The target was mannose-1-phosphate guanylyltransferase from an unclassified Pseudomonas.

Target sequence: MLVERIGLFPSSGEIGCAVRNPIAVLEHLRSLYASKALDADDSDGLCLTFAQWRFKVQLSQTQAEILLNVESRGDVALMQLKTAELLARIDEISTALSARIAISQRLQP

Starting minibinder sequence: GEEDEEDAAAAAAYLRFSLRIIRILRRIVRSLERQLRRLEDAGDDSAEARARKRYLRRHIREVERPIRRVIRRRRRVRRALRRLHQ

Computed backbone of the complex, before any changes:
Amino acid sequence: MLVERIGLFPSSGEIGCAVRNPIAVLEHLRSLYASKALDADDSDGLCLTFAQWRFKVQLSQTQAEILLNVESRGDVALMQLKTAELLARIDEISTALSARIAISQRLQP
Amino acid sequence: GEEDEEDAAAAAAYLRFSLRIIRILRRIVRSLERQLRRLEDAGDDSAEARARKRYLRRHIREVERPIRRVIRRRRRVRRALRRLHQ
């Protein structure tokens, strides 16, 4: 279950996402979400806070991987939806950034 | 060639990653479905309960849509991988 805390701040816990270009993925996520955020903290990767939820993406120090954490204010379903949204976005970004695979996918819609 | 082998390895890595994504997303759908079922079983007909059920049903649809997109993307990558091996 992707809920490590039940109660006031349900959390997805840390989800590792193996990606070929973690920095590029992080920067794409910043470009998609930062203008909508109420607060941003990029001292350790990307941490964006919204009215009822927040997420953090960190770069793994040891592998080509980003580490995702999603949290909401008292709403497990919201945390789960945003986790799903971010994972789907990471999947989409990862394939778009793979030069040869991304080109093949675009030429064969 | 060596470029084809690198592309094949990248495709294989993506297929492993995206399978994990599908598993996580399906687990989320099951959790949302359990939350909805608990509200339905409680028999609460208040406006608040009805709104919460609609909210959960919408969330389920919004997670199921990405699952379908990831599955379609996996199919495209598998086709591309097969062409590299011909």
């Amino acid at each position: 279950m992707l809920v490590e805390r039940i109660g006031l701040f349900p959390s997805s816990g840390e989800i590792g996402c193996a990606v070929r270009n973690p920095i590029a993925v992080l920067e794409h996520l910043r470009s998609l979400y930062a203008s909508k955020a109420l607060d941003a903290d990029d001292s350790d990767g990307l941490c964006l806070t919204f009215a009822q939820w927040r997420f953090k993406v960190q770069l793994s120090q040891t592998q080509a991987e980003i580490l995702l954490n999603v949290e909401s204010r008292g709403d497990v379903a919201l945390m789960q939806l945003k986790t799903a949204e971010l994972l789907a976005r990471i999947d989409e970004i990862s394939t778009a950034l793979s030069a040869r695979i991304a080109i093949s996918q675009r030429l064969q819609p | 060639g060596e470029e084809d082998e690198e592309d094949a390895a990248a495709a294989a890595a993506y297929l492993r990653f995206s399978l994990r994504i599908i598993r996580i997303l399906r687990r989320i759908v099951r959790s949302l479905e359990r939350q909805l079922r608990r509200l339905e079983d409680a028999g609460d007909d208040s406006a608040e309960a009805r709104a919460r059920k609609r909210y959960l049903r919408r969330h389920i649809r919004e997670v199921e849509r990405p699952i379908r997109r990831v599955i379609r993307r996996r199919r495209r990558v598998r086709r591309a991988l097969r062409r590299l091996h011909q």

All structures and outcomes described here were computed, and none was confirmed by experiment.

## Mutant 1: S31M

With S31M, predicted binding was much weaker than in the starting design. Ser31, on the binder's first helix, had formed a hydrogen bond with the target's Gln80. Methionine packed against the same glutamine but had no hydroxyl to offer its amide, and salt bridges to the target's Asp75 and Arg100 also disappeared. This spot apparently suited a small polar group better than a long hydrophobic one.

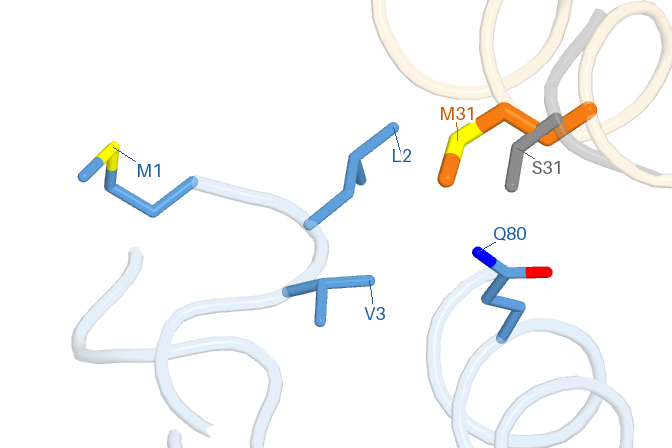
S31M near the target's Gln80, with the old side chain in gray, the new one in orange and target residues in blue. Throughout, dashed lines are the polar contacts of just the one model drawn; the discussion ignores those that don't recur across predictions.

## Mutant 2: A13F

With A13F, the binder's predicted affinity rose. Ala13, on the first helix, had made no stable contact, whereas phenylalanine reached the target's Ala18, at the end of a strand, and Val19 and Arg20 in the adjoining loop. The binder's Glu62 and Val63 also gained packing against the target's Leu81. The ring probably helped by covering nonpolar surface that a methyl group could not reach. This mutant became the current lead.

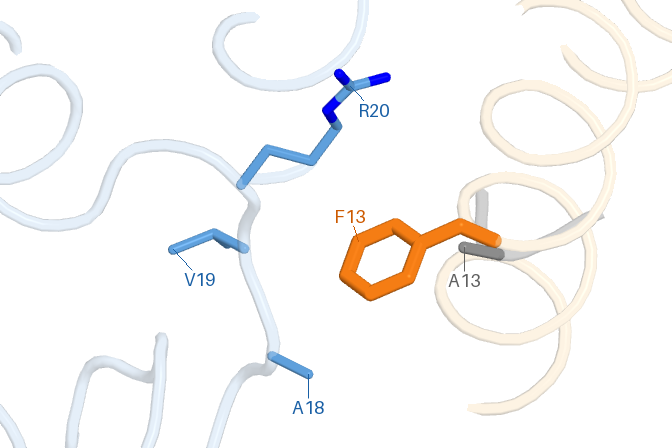
A13F beside the target's Ala18, Val19 and Arg20.

## Mutant 3: R76A

R76A left modelled binding essentially unchanged. Arg76, on the binder's second helix, had no lasting partner on the target, and alanine only grazed the target's Gln105. The binder's Val63 lost its contact with the target's Leu81 at no evident cost. The arginine seemed dispensable, but its removal offered no gain and was not kept.

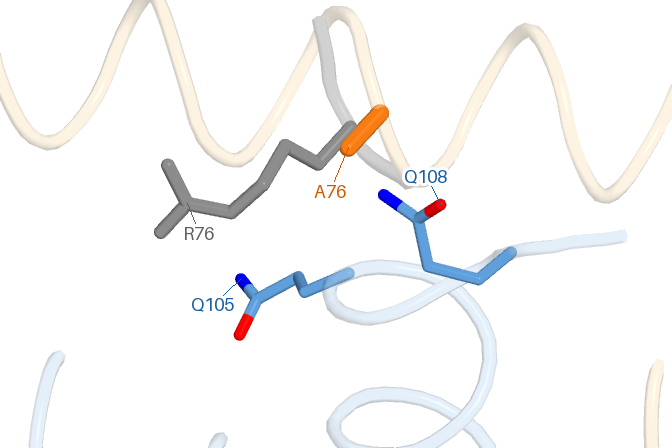
R76A with the target's Gln105 and Gln108.

## Mutant 4: I28L

The prediction for I28L was a drop in binding. Ile28, on the binder's first helix, lay against Gln80, Thr83 and Ala84 of a target helix, and leucine touched the same residues. The contacts therefore did not explain the loss, although isoleucine branches closer to the backbone and may have fitted this surface more closely.

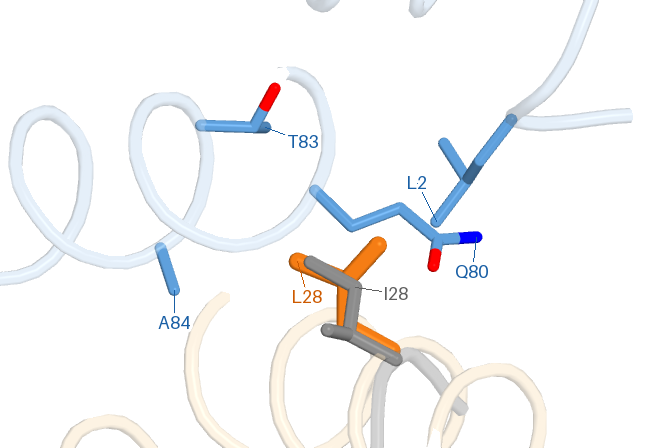
I28L against the target's Gln80, Thr83 and Ala84.

## Mutant 5: V70L

Once V70L was introduced, the binder was predicted to hold the target far more loosely. Both side chains packed from the second helix against the target's Asp91. With leucine, the binder's Arg69 gained a salt bridge to the target's Glu92, but packing was lost at the target's Asp75, Leu81 and Glu92. Such scattered losses suggested that the extra carbon had nudged the whole helix out of place.

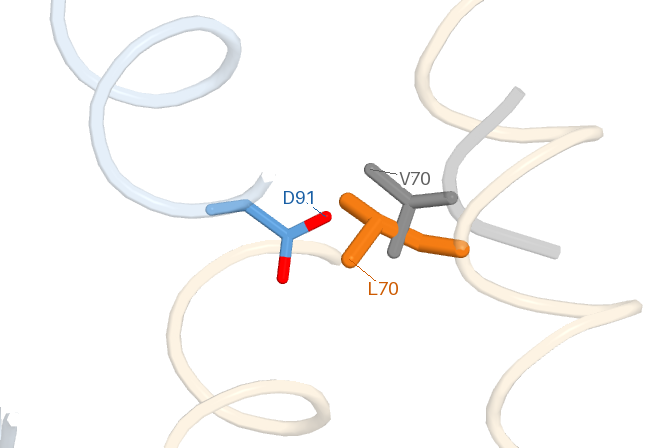
V70L next to the target's Asp91.

## Mutant 6: E3Q

For E3Q, computed binding was about level with the current lead. Glu3, at the beginning of the first helix, had paired with the target's Arg100 in the starting design, but in the lead it had no stable contact. Neither did glutamine. Removing an unpaired charge evidently mattered little, and Glu3 stayed.

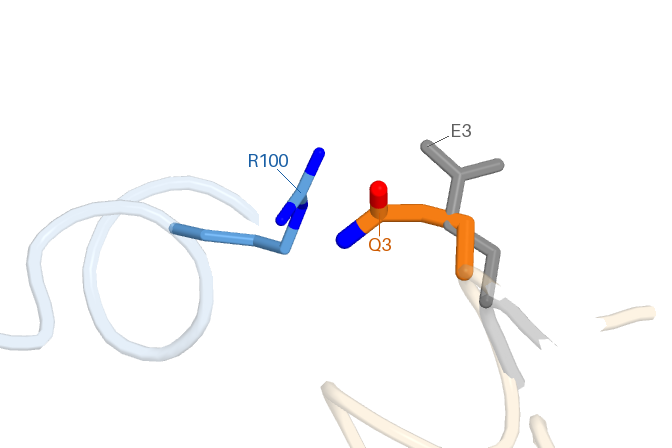
E3Q and the target's Arg100.

## Mutant 7: I24F

With I24F, predicted affinity fell sharply. Ile24, on the binder's first helix, had rested on the target's Leu87. Phenylalanine kept that contact and extended to the target's Ile15 and Thr83, while the binder's Glu62 came away from the target's Leu81. Touching more residues did not mean fitting better, and the rigid ring was probably too bulky here.

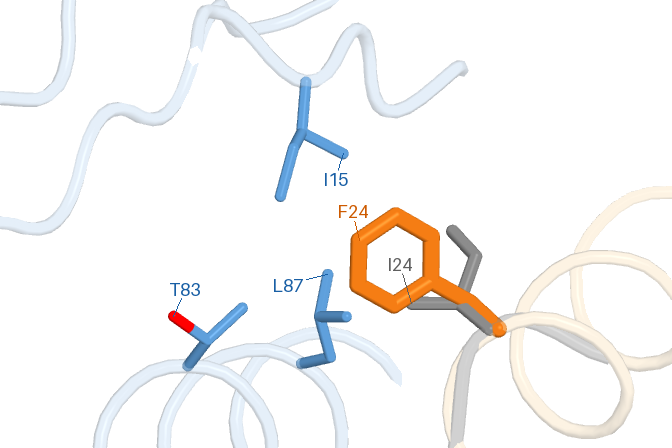
I24F among the target's Ile15, Thr83 and Leu87.

## Mutant 8: I21F

I21F greatly weakened modelled binding. Ile21, one helical turn from the binder's Ile24, also packed on the target's Leu87. Its replacement spread onto the target's Cys17, Ile90 and Asp91, while the binder's Phe17 lost Cys17 and Asp91 and moved onto Ala18. The rings appeared to compete for the same surface. The binder's Glu62 again left the target's Leu81, and a new salt bridge to the target's Glu92 did not compensate.

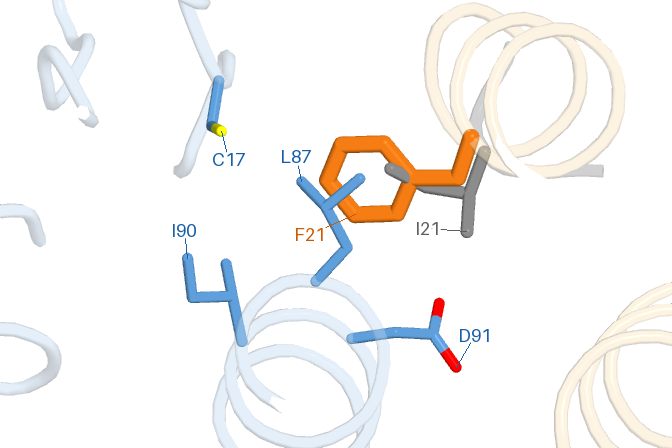
I21F with the target's Cys17, Leu87, Ile90 and Asp91.

## Mutant 9: L32D

The prediction for L32D was a steep decline in binding. Leu32, on the binder's first helix, had covered the target's Ala77. With aspartate, no reliable bound arrangement emerged, so new contacts could not be assigned. A plausible cause was the cost of taking a carboxylate out of water and placing it against a nonpolar methyl group.

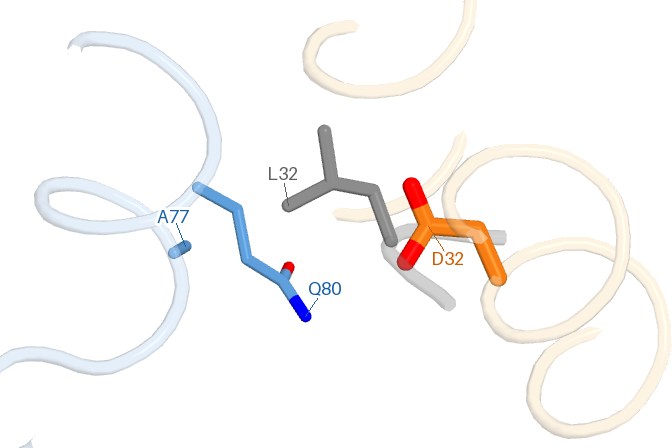
L32D near the target's Ala77 and Gln80.

## Mutant 10: L56F

Carrying L56F, the binder was expected to bind more loosely. Leu56, on the second helix, had only brushed the target's Ala77. Phenylalanine packed against it, but the salt bridge between the binder's Arg52 and the target's Asp75 was lost. Crowding at this end of the interface was one possible explanation, though the contacts did not settle the matter.

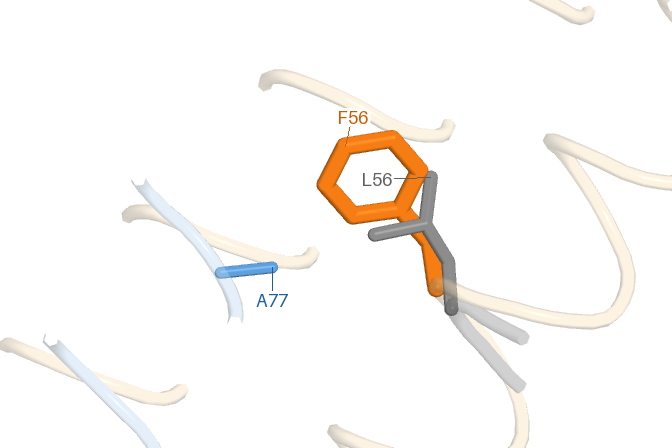
L56F beside the target's Ala77.

## Mutant 11: A10Y

For A10Y, predicted binding was weaker than in the current lead. Ala10, on the binder's first helix, had lightly touched the target's Arg20 and Ile101. Tyrosine packed on both and on the target's Ser98, and formed a hydrogen bond to the backbone of its Ser94. However, the binder's Phe13 lost the target's Arg20, and the second helix lost packing at the target's Asp75 and Ala77. The large ring seemed to win its contacts at the expense of existing ones.

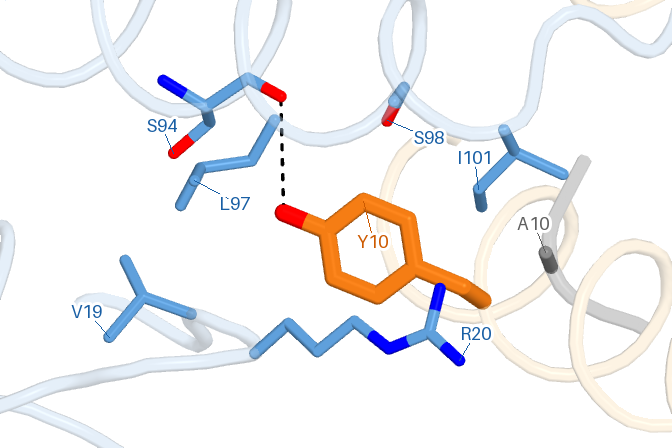
A10Y with the target's Arg20, Ser94, Ser98 and Ile101.

## Mutant 12: F17A

With F17A, computed affinity rose. Phe17, on the binder's first helix, had packed against the target's Cys17, Val19 and Asp91, while alanine touched only the target's Ala18. The binder's Ile21 now reached the target's Asp91, although Glu62 and Val63 on the second helix lost the target's Leu81. Removing a ring from between the binder's Phe13 and Ile21 may have let the first helix settle closer. This mutant, carrying A13F+F17A, became the current lead.

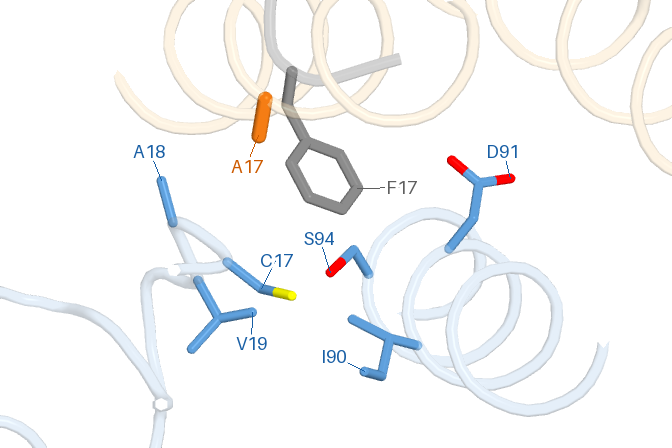
F17A near the target's Cys17, Ala18, Val19 and Asp91.

## Mutant 13: L25F

L25F weakened predicted binding. Leu25, on the binder's first helix, sat against the target's Ala84 and Leu87. Phenylalanine retained both and added the target's Ala88. No lost contact accounted for the decline, but a broad ring may have sat poorly on this stretch of target helix, much as at binder positions 21 and 24.

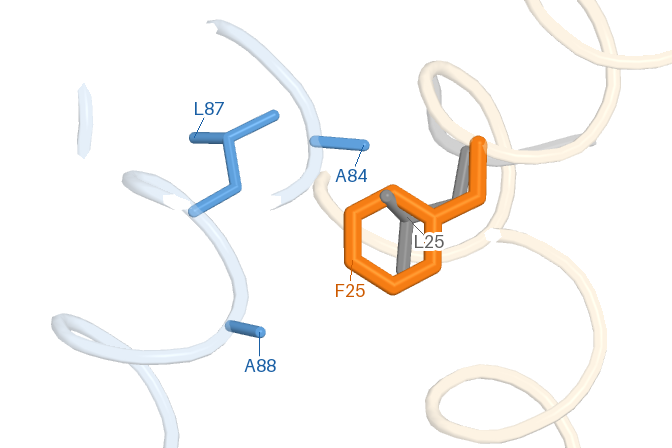
L25F against the target's Ala84, Leu87 and Ala88.

## Mutant 14: R52K

For R52K, the prediction was flat. Arg52, on the binder's second helix, had formed a salt bridge with Asp75 in a target loop. The shorter lysine kept the charge but made no stable contact. The bridge thus seemed to contribute little, as is common for ion pairs exposed to water, and was unlikely to explain the earlier declines that accompanied its loss. The lead kept Arg52.

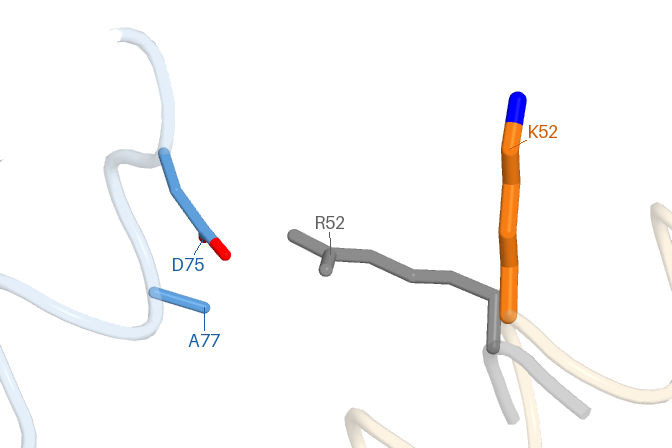
R52K near the target's Asp75 and Ala77.

## Mutant 15: A10D

With A10D in place, the binder was predicted to bind much as before. Alanine's packing on the target's Arg20 gave way to a salt bridge, and the binder's Val63 regained the target's Leu81. The charge pairing may merely have repaid the cost of partly dehydrating the aspartate. Position 10 thus tolerated a short side chain where it had not tolerated tyrosine, but the substitution was not carried forward.

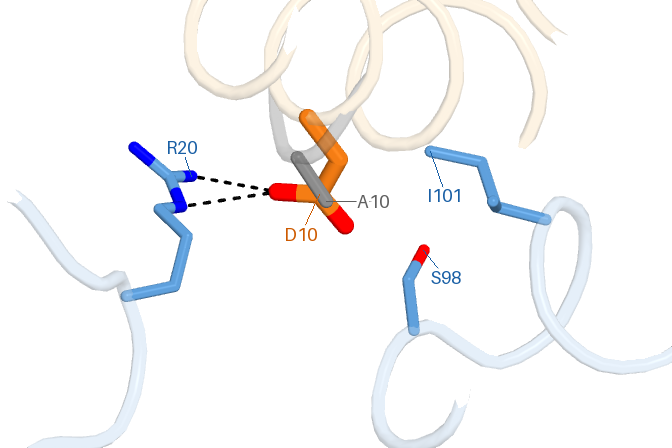
A10D with the target's Arg20, Ser98 and Ile101.

## Mutant 16: Y55E

For Y55E, modelled binding was about the same as in the current lead. Tyr55, on the binder's second helix, had packed against the target's Asp75 and formed a hydrogen bond with it. Glutamate instead placed one negative charge near another. The lack of a clear penalty again suggested a forgiving, water-exposed edge around Asp75. Tyr55 was retained.

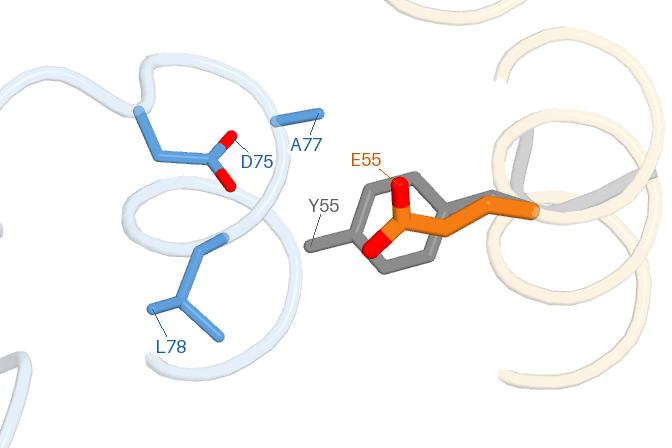
Y55E near the target's Asp75, Ala77 and Leu78.

## Mutant 17: H59M

With H59M, predicted affinity stayed roughly where it was. His59, on the binder's second helix, had packed against the target's Ala77 and Leu81, whereas methionine touched only Leu81. Its greater hydrophobicity may have offset the narrower contact. The substitution was not adopted.

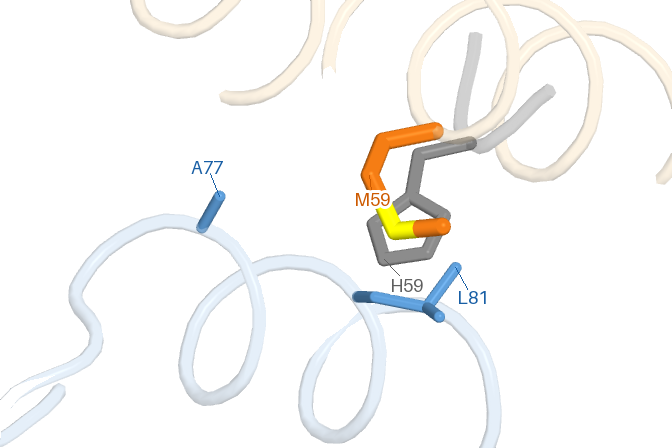
H59M beside the target's Ala77 and Leu81.

## The final design

The best design overall carried A13F+F17A and was predicted to bind far better than the starting design, through a confidently modelled interface.

Final sequence: GEEDEEDAAAAAFYLRASLRIIRILRRIVRSLERQLRRLEDAGDDSAEARARKRYLRRHIREVERPIRRVIRRRRRVRRALRRLHQ

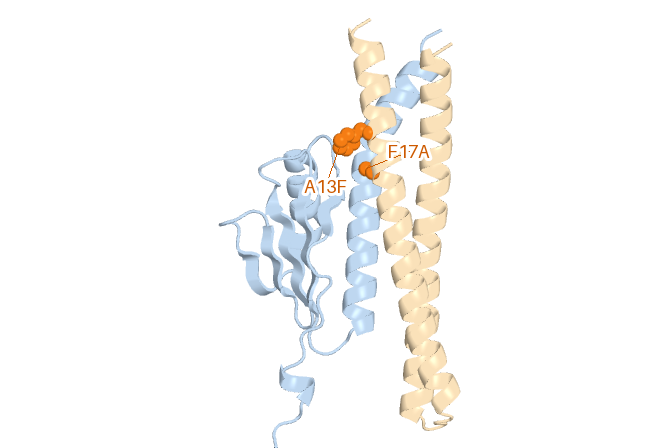
The final complex, with the target in pale blue, the binder in pale orange and the side chains that differ from the start as orange spheres.

## What the predictions favored

The predictions favored two binder helices laid along the target helix that includes Ala77 through Thr95. Aliphatic side chains carried the center: the binder's Ile21, Ile24, Leu25, Ile28 and Leu32 covered the target's Leu87, Ala84, Thr83 and Ala77, while its Val70 met the target's Asp91. The changes to avoid were phenylalanine at binder positions 21, 24, 25 and 56, leucine at 28 and 70, and aspartate at 32.

Beside the target's Ala18, Val19 and Arg20, the predictions favored an aromatic ring at binder position 13 and, with that ring present, alanine at 17. Position 10 did best with a short side chain, whether neutral or acidic.

Among the polar contacts, the target's Gln80 favored the binder's Ser31 over methionine. The binder's Gln35 also hydrogen-bonded to Gln80, and its Tyr14 and Arg73 engaged the target's Asp91, although none of these was varied. Binder positions 3, 52, 55, 59 and 76 tolerated the substitutions tried without a predicted gain. Overall, a close fit was favored over added bulk, with a large ring helping only at a position that had previously made no stable contact.